# Reshaping an antibody against a sulfhydryl oxidase

Our target is a sulfhydryl oxidase from Dinophyceae, the dinoflagellates. The site is mostly helical, with a short loop, and mixes hydrophobic side chains with charged ones.

The target sequence: MGAGGLLRWGSGHGDGARPRPPDRVDIGRAAWRYVHSMAAHYPKQPTACDKEDALLWLRAFVQLYPCGLCSREFVEVCSDLPPRLGSRGEYAMWWCEAHNRVRDDLSQPLYRCEMPKLLASGRAGGVIEA

Our starting antibody Fv: VH: QVQLQQSAAELARPGASVKMSCKASGYTLLEHFTHWIKQRPGQGLEWIGYIEPDYMSTEYNQKFRDKTTLTADKSSSTAYMQLSSLTSEDSAVYYCARKTKGNPFTRYWGQGTLVTVSA VL: QAVVTQESALTTSPGETVTLTCRSSTGSRDNLHILNWVQEKPDHLFTGLIGGTDKRYPGVPARFSGSLIGDKAALTITGAQTEDEAIYFCALRLLFMWVFGGGTKLTVL

Modelled complex:
């Protein structure tokens, strides 16, 4: 029974309990939560196929992201800071650094990228804020 | 003023390897990506790959992945490209171009290194 | 697999405005669709002109401008000069990979 853990959007703003469609902030927070969890579960000893899959995933994710301006800005970040796919630790650190580049572009406080916390992100009780 | 100096022309036999260099004056390697581009007569330009300055990681155009090895030496601000198992299809002018972080593309290109592969 | 298409040749006269175009097979909906412009002058002299669709590099003459027109990138030379006779390449940057167009030979008579 897979009933738990689903996000609930927009409660308290409209026709009783009916959620609103997510806005850009909601989508951004969900996306960051996903990628940091994904990075924490990347293989410790990735194969060539694992690395290729990660690059294909990133290209598709950016291509299909529902904010063209956001995607273009992240492509600029990637052009200066290409993904590091050689290990789980390198990939998780890269996502943290890429996220900080976005935070810096938005004049937001930077997150201290510490490996133990990054690797805990994909576990129950671990959370990386947007 | 940035200048990129590439190594001299190479003449090689099929099956051999060549290694060419790209040295920047006035910049450290740590601030710039080095991209490599191939130009054959009548064929336009083909992107080969890059080496990035922080971790020395590389990415290649799939066409060139088994043909090419990109390296760099931080102490001399020099990037290198080695071509292996040469064939006549490898006869071309090869350029380096440096991309500065924060800029969307590259302004400065080297003068090119001519590689001629003859049987 | 992305293909970048450009006019093969264009002719203009000094003082006229000319526009070169560049289209990617991935179209205008490509969030990774970043087009750049490079000039090749005689003796393999390559210089970047425009990055990120419309950002002119420092020292590039103001007569060069980049824009989007519909689903194409455009390089416009306002008041062409004889020294602008060159080959102009458009390059698609797809994340950190590049795909070049075939180049447009501009003749200034």
């Amino acid at each position: 029974m897979g009933a738990g853990g689903l996000l609930r959007w927009g409660s308290g703003h409209g026709d009783g309990a009916r959620p609103r469609p997510p806005d850009r902030v909601d989508i951004g927070r969900a996306a960051w939560r996903y990628v940091h969890s994904m990075a924490a579960h990347y293989p410790k000893q990735p194969t060539a196929c694992d690395k290729e899959d990660a690059l294909l995933w990133l290209r598709a994710f950016v291509q299909l992201y529902p904010c063209g301006l956001c995607s273009r800005e992240f492509v600029e970040v990637c052009s200066d800071l290409p993904p590091r796919l050689g290990s789980r630790g390198e990939y998780a650190m890269w996502w943290c650094e890429a996220h900080n580049r976005v935070r810096d572009d938005l004049s937001q406080p930077l997150y201290r990228c510490e490996m133990p916390k990054l690797l805990a992100s994909g576990r129950a009780g671990g959370v990386i804020e947007a | 003023q940035v200048q990129l100096q590439q190594s001299a022309a190479e003449l090689a036999r099929p099956g051999a390897s060549v290694k060419m260099s790209c040295k920047a004056s006035g910049y450290t390697l740590l601030e710039h990506f080095t991209h490599w581009i191939k130009q054959r007569p009548g064929q336009g330009l083909e992107w080969i790959g890059y080496i990035e300055p922080d971790y020395m990681s590389t990415e290649y155009n799939q066409k060139f992945r088994d043909k090419t090895t990109l390296t760099a030496d931080k102490s001399s601000s020099t990037a290198y490209m080695q071509l292996s198992s040469l064939t006549s299809e490898d006869s071309a002018v090869y350029y380096c171009a440096r991309k500065t972080k924060g800029n969307p593309f590259t302004r400065y290109w080297g003068q090119g290194t001519l590689v001629t592969v003859s049987a | 697999q992305a293909v970048v298409t450009q006019e093969s040749a264009l002719t203009t006269s000094p003082g006229e405005t000319v526009t070169l175009t560049c289209r990617s097979s991935t179209g205008s909906r490509d969030n990774l669709h970043i087009l750049n412009w490079v000039q090749e002058k005689p003796d393999h002299l390559f210089t970047g002109l425009i990055g990120g669709t419309d950002k002119r590099y420092p020292g590039v003459p103001a007569r060069f401008s980049g824009s989007l027109i519909g689903d194409k990138a455009a390089l416009t030379i306002t008041g062409a000069q004889t020294e602008d006779e060159a080959i102009y390449f458009c390059a698609l940057r797809l994340l950190f990979m590049w795909v070049f167009g075939g180049g447009t030979k501009l003749t200034v008579l």

Every structure and binding outcome here comes from computation, and none from measurement. Numbering runs sequentially along each chain, and antibody residues are labelled heavy or light. Each mutant is compared with the parent sequence, the best design so far, from which it is made.

## Heavy Tyr50 to Asn, light Phe96 to Leu

Against the target, this mutant is predicted to perform far worse than the parent sequence. Heavy Tyr50 originally rests on target Pro82, and light Phe96 on target Leu55 and Pro83. Aromatic rings stack well against proline, so losing both may explain why the mutant cannot be placed reliably.

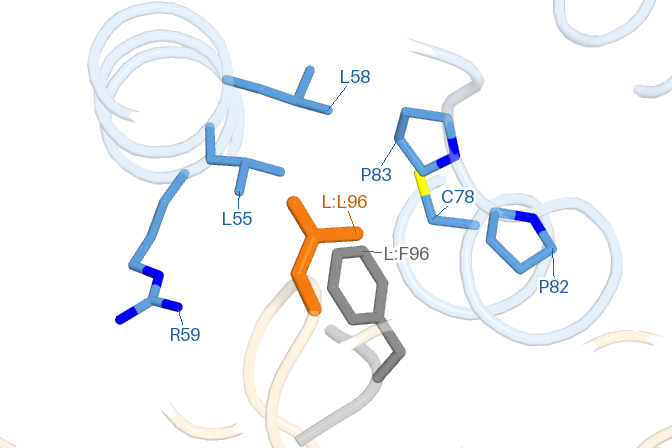
Light Phe96 to Leu near target Leu55, Pro82 and Pro83, with the old side chain gray, the new one orange and target residues blue. Each close-up shows one of several predicted models, with close polar atoms joined by dashes; the text follows the consensus of the predictions, so the two can differ.

## Light Asn31 to Tyr, light Gly52 to Val

The modelled effect on target engagement is a large reduction. In the parent sequence, light Asn31 sits against target Gly68, while light Gly52 grazes target Arg72. Both replacements add bulk, so crowding is plausible, though we have no dependable structure to check.

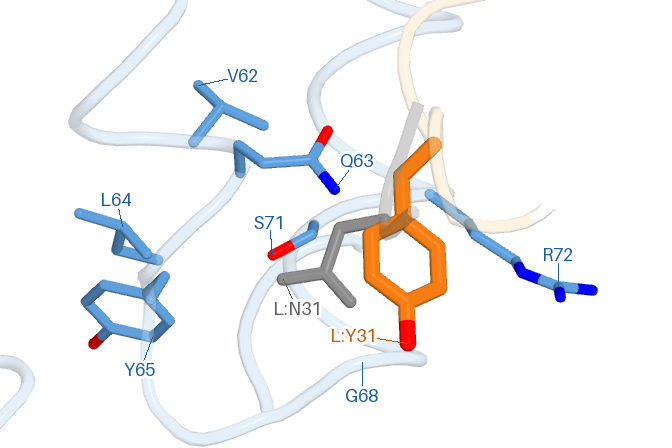
Light Asn31 to Tyr, with target Gly68, Ser71 and Arg72.

## Heavy Phe33 to Lys, light Leu32 to Ser

Predicted affinity stands far below that of the parent sequence. Heavy Phe33 lies against target Asp80 and Pro82, and light Leu32 against target Val62. You might expect lysine to pair with the aspartate, but no convincing complex emerges. Making both hydrophobic contacts polar may cost too much.

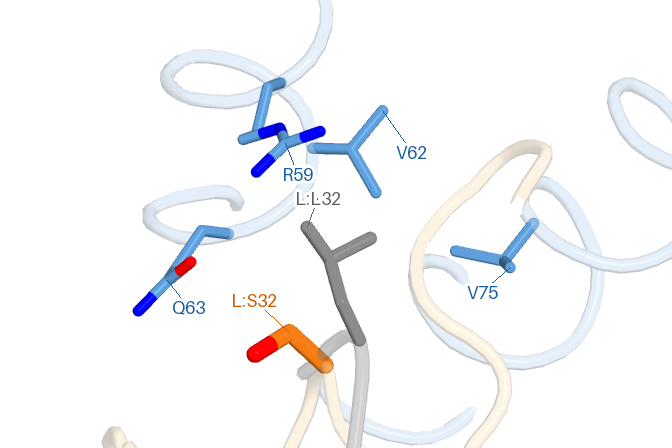
Light Leu32 to Ser, with target Arg59, Val62 and Gln63.

## Heavy Tyr55 to Ile, light Leu95 to Asp

Here the computation gives much weaker binding. Heavy Tyr55 normally leans on target Arg84, and light Leu95 nestles among target Leu58, Arg59, Val75 and Cys78. The new contacts are uncertain, but burying a carboxylate in that largely hydrophobic patch is probably costly, even with an arginine nearby.

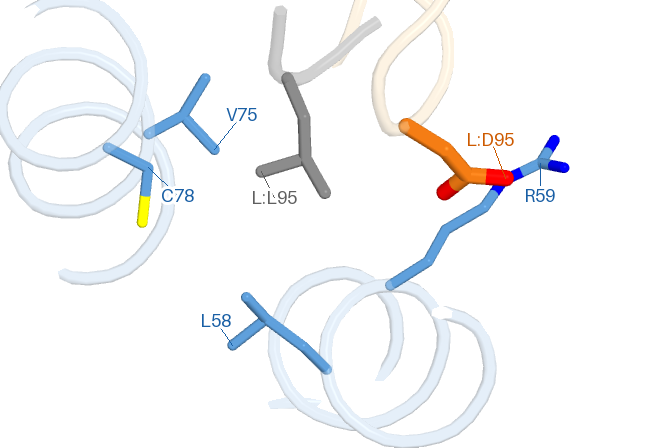
Light Leu95 to Asp, overlaid on the parent's pose among target Leu58, Arg59, Val75 and Cys78.

## Heavy Tyr55 to Asp, heavy Gly102 to Tyr

This mutant is expected to fare far worse than the parent sequence. Heavy Gly102 makes a backbone hydrogen bond to target Asp80, which a bulky tyrosine could disturb. Aspartate at heavy 55 trades a ring against target Arg84 for a complementary charge, but without a settled pose we cannot say they pair.

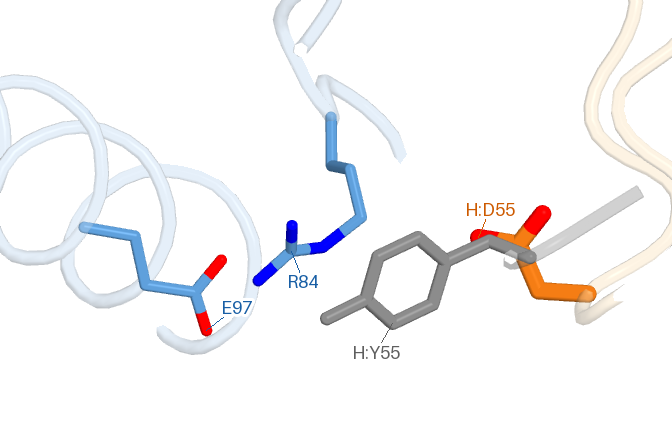
Heavy Tyr55 to Asp, overlaid on the parent's pose beside target Arg84 and Glu97.

## Heavy Tyr50 to Arg, light Phe96 to Val

Predicted engagement is sharply reduced, leaving the new contacts unresolved. Again we remove the rings that meet target Leu55, Pro82 and Pro83. A flexible, charged arginine and a short valine probably cover that surface poorly, though we cannot separate their effects.

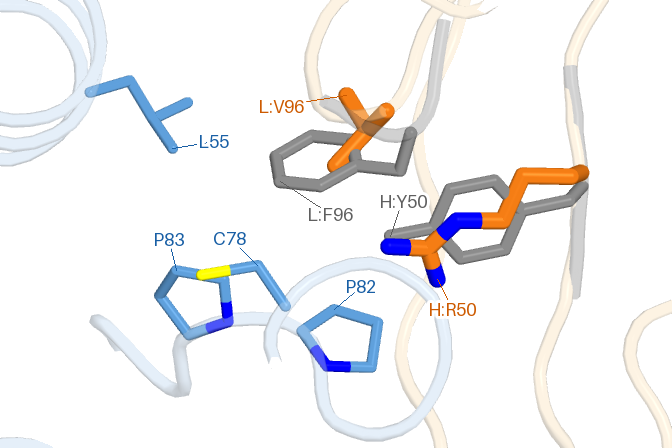
Light Phe96 to Val and heavy Tyr50 to Arg, overlaid on the parent's pose near target Leu55, Pro82 and Pro83.

## Heavy Tyr50 to Val, light Arg93 to Tyr

Computed affinity falls far below that of the parent sequence, and the mutant's placement is unclear. Light Arg93 forms a salt bridge with target Glu76 and a hydrogen bond to target Ser79. Tyrosine cannot supply that charge, and valine at heavy 50 may struggle to reach target Pro82.

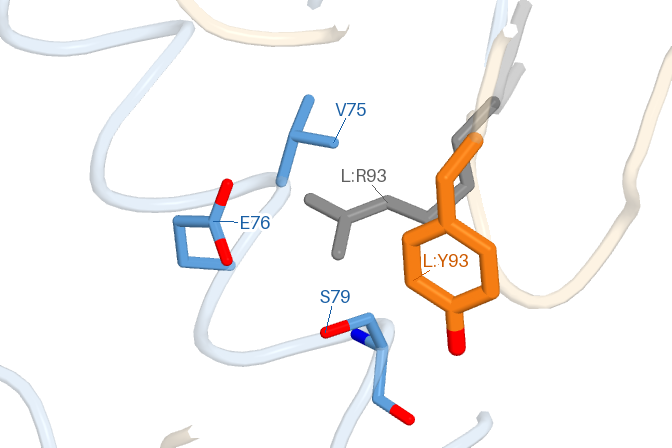
Light Arg93 to Tyr, overlaid on the parent's pose by target Val75, Glu76 and Ser79.

## Heavy Pro104 to Gly, light Leu95 to Phe

For this pair, the calculation returns much weaker binding and no trustworthy arrangement. Heavy Pro104 only brushes target Glu76, but it may stiffen its loop in a way glycine cannot. Phenylalanine keeps light 95 hydrophobic, yet could be too large for the space by target Leu58 and Val75.

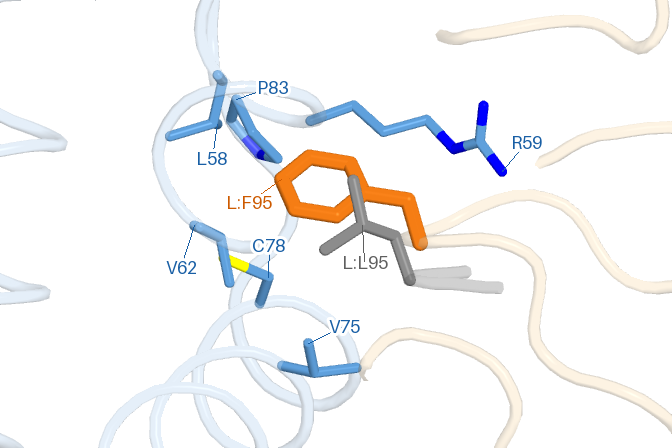
Light Leu95 to Phe, with target Leu58, Arg59, Val75 and Cys78.

## Heavy Phe33 to Trp, heavy Tyr55 to Asn

Against the target, this mutant does far worse in the model. Tryptophan puts a larger ring where heavy Phe33 meets target Asp80 and Pro82, while asparagine offers target Arg84 less surface than heavy Tyr55 does. Crowding or lost packing could be responsible; the geometry is too uncertain to decide.

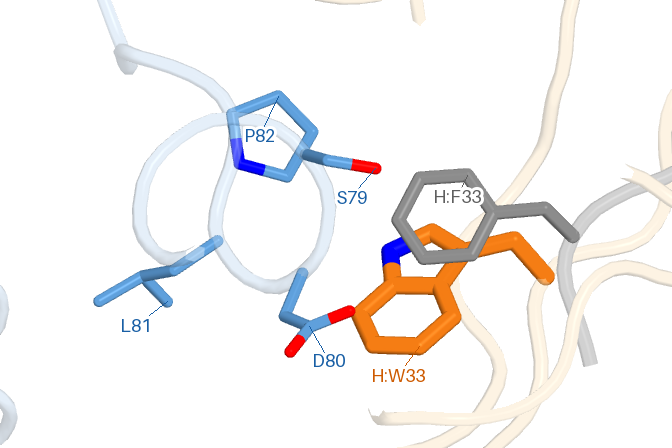
Heavy Phe33 to Trp, with target Asp80, Leu81 and Pro82.

## Heavy Glu52 to His, light Ile34 to Pro

The effect on modelled engagement is a steep drop, with no clear docking position. Heavy Glu52 has no steady target contact, and light Ile34 only skims target Arg72, Val75 and Glu76, so contacts explain little. Proline may distort the light chain's backbone.

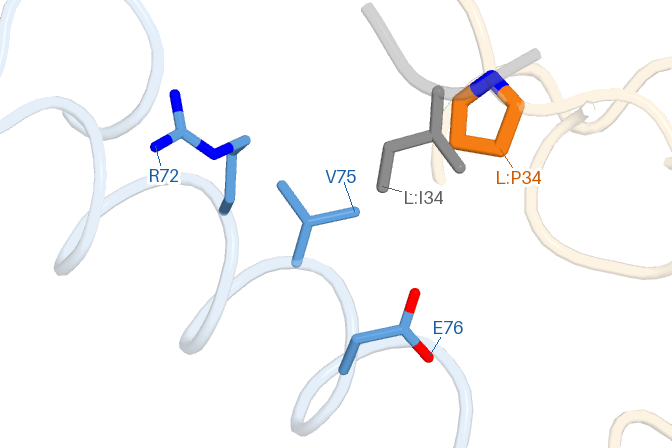
Light Ile34 to Pro, with target Arg72, Val75 and Glu76.

## Light Asp30 to Asn, light Phe96 to Tyr

Expected affinity lies far below that of the parent sequence. Light Asp30 has no consistent partner on the target, and tyrosine preserves the ring that meets target Leu55 and Pro83. Both replacements look mild, yet the model cannot place the mutant with confidence. The contacts do not explain this.

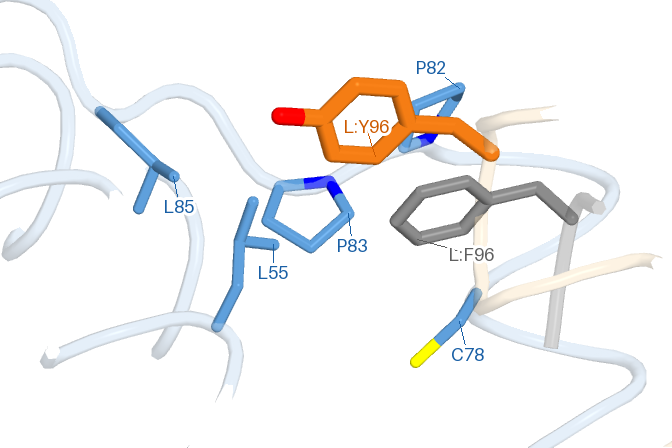
Light Phe96 to Tyr, with target Leu55, Pro82 and Pro83.

## Light Asp30 to Thr, light Leu32 to Ser

Computed binding is much weaker, and the complex is poorly defined. Serine lacks the hydrophobic reach of light Leu32 toward target Val62, and threonine removes the charge of light Asp30, which has no steady contact. Either could matter, since both positions have changed in earlier discarded pairs.

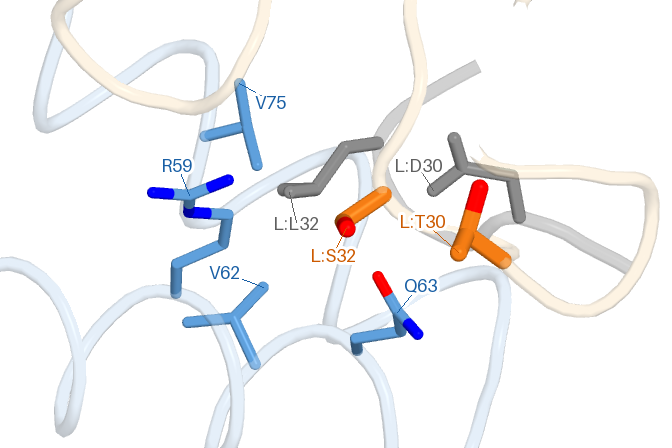
Light Leu32 to Ser and light Asp30 to Thr, with target Arg59, Val62 and Gln63.

## Heavy Phe33 to Thr, heavy Ser57 to Asn

Against the target, this mutant is predicted to perform better than the parent sequence. Where heavy Ser57 has no steady contact, heavy Asn57 hydrogen-bonds to the backbone of target Pro82 and Pro83 and lies against target Arg84. Its longer amide side chain seems suited to reaching the loop's carbonyls.

Heavy Thr33 now only grazes target Asp80 and Pro82, while light Phe96 gains contact with that proline. The new bonds may outweigh the lost ring, or the smaller threonine may help the loop settle. We carry both replacements forward.

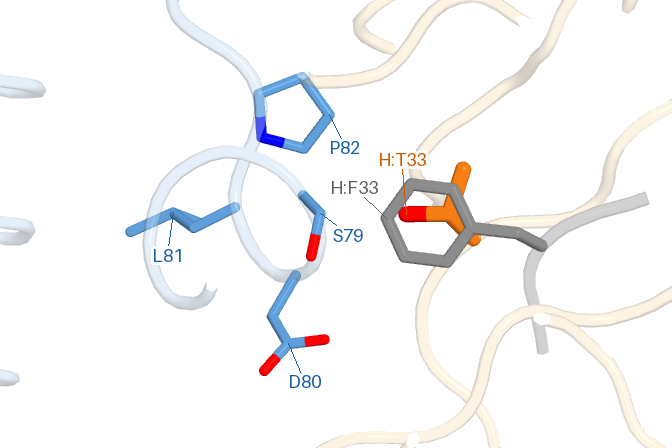
Heavy Phe33 to Thr, with target Asp80, Leu81 and Pro82.

## Heavy Glu52 to Leu, light Phe96 to Tyr

Modelled engagement improves over the new parent sequence. Heavy Glu52 just brushes target Pro82, whereas leucine settles against target Leu81, a hydrophobic match that also removes a charge from the interface. Light Tyr96 keeps the ring's contacts with target Leu55, Pro82 and Pro83, although heavy Asn57 loses its bond to target Pro83.

Notice that this same tyrosine fares badly alongside light Asn30, so its companion or the background evidently matters. Neither replacement is tested alone, and both join the parent sequence.

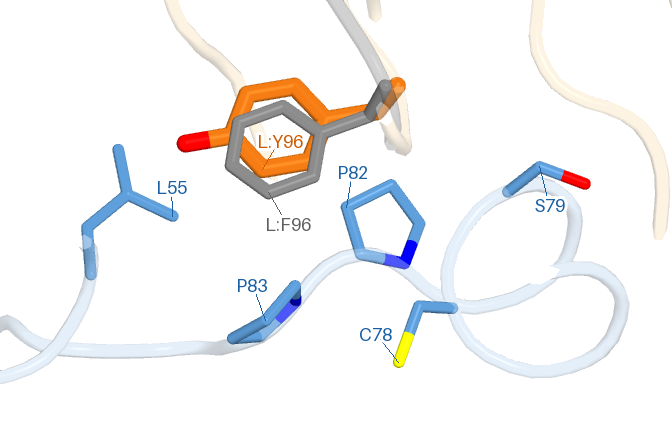
Light Phe96 to Tyr, with target Leu55, Ser79, Pro82 and Pro83.

## Light Leu32 to Thr, light Ile34 to Leu

Predicted affinity stands far below that of the parent sequence, which we keep. By now light Leu32 rests against target Arg59 and Gln63, and light Ile34 lightly touches target Glu76. Threonine may be too short, or leucine's different branching may shift the loop; no reliable structure tells us which.

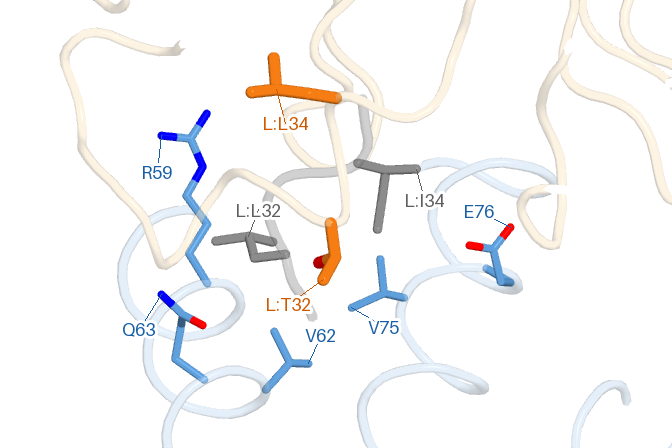
Light Leu32 to Thr and light Ile34 to Leu, overlaid on the parent's pose near target Arg59, Gln63 and Glu76.

## Heavy Thr33, Leu52 and Asn57 with light Tyr96

These replacements together give our best design: VH: QVQLQQSAAELARPGASVKMSCKASGYTLLEHTTHWIKQRPGQGLEWIGYILPDYMNTEYNQKFRDKTTLTADKSSSTAYMQLSSLTSEDSAVYYCARKTKGNPFTRYWGQGTLVTVSA VL: QAVVTQESALTTSPGETVTLTCRSSTGSRDNLHILNWVQEKPDHLFTGLIGGTDKRYPGVPARFSGSLIGDKAALTITGAQTEDEAIYFCALRLLYMWVFGGGTKLTVL

It is predicted to bind far better than the starting antibody, with moderate confidence in the modelled interface.

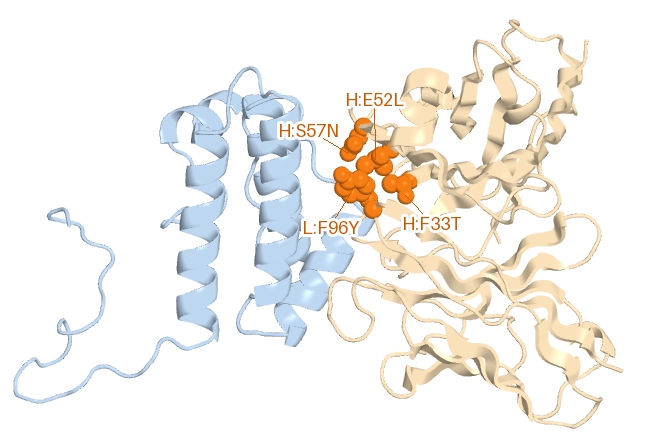
The whole final complex, with the target pale blue, the antibody pale orange and side chains that differ from the start as orange spheres.

So what does this target want? Around its loop, from Leu81 to Arg84, the predictions favor aromatic rings at heavy 50, heavy 55 and light 96, together with a small threonine at heavy 33, a hydrophobic leucine at heavy 52 and an asparagine at heavy 57 to reach the backbone.

At the target's acidic residues, they favor positive partners: light Arg93 for Glu76 and heavy Lys99 for Asp80, which also bonds to the backbone of heavy Gly102. Along the helices, they favor leucines, with light 95 against target Leu58 and Val75, and light 32 and 94 against target Arg59. Polar residues complete the final interface, light Asp30 bonding to target Gln63, and light Asn31 to target Gly68, Ser71 and Arg72.

The predictions argue against stripping those aromatic rings, shortening light 32, neutralizing light 30 or 93, putting charge or bulk at light 95, and enlarging the glycines at heavy 102 and light 52. Each warning comes from paired replacements, so treat it as a lead to test singly.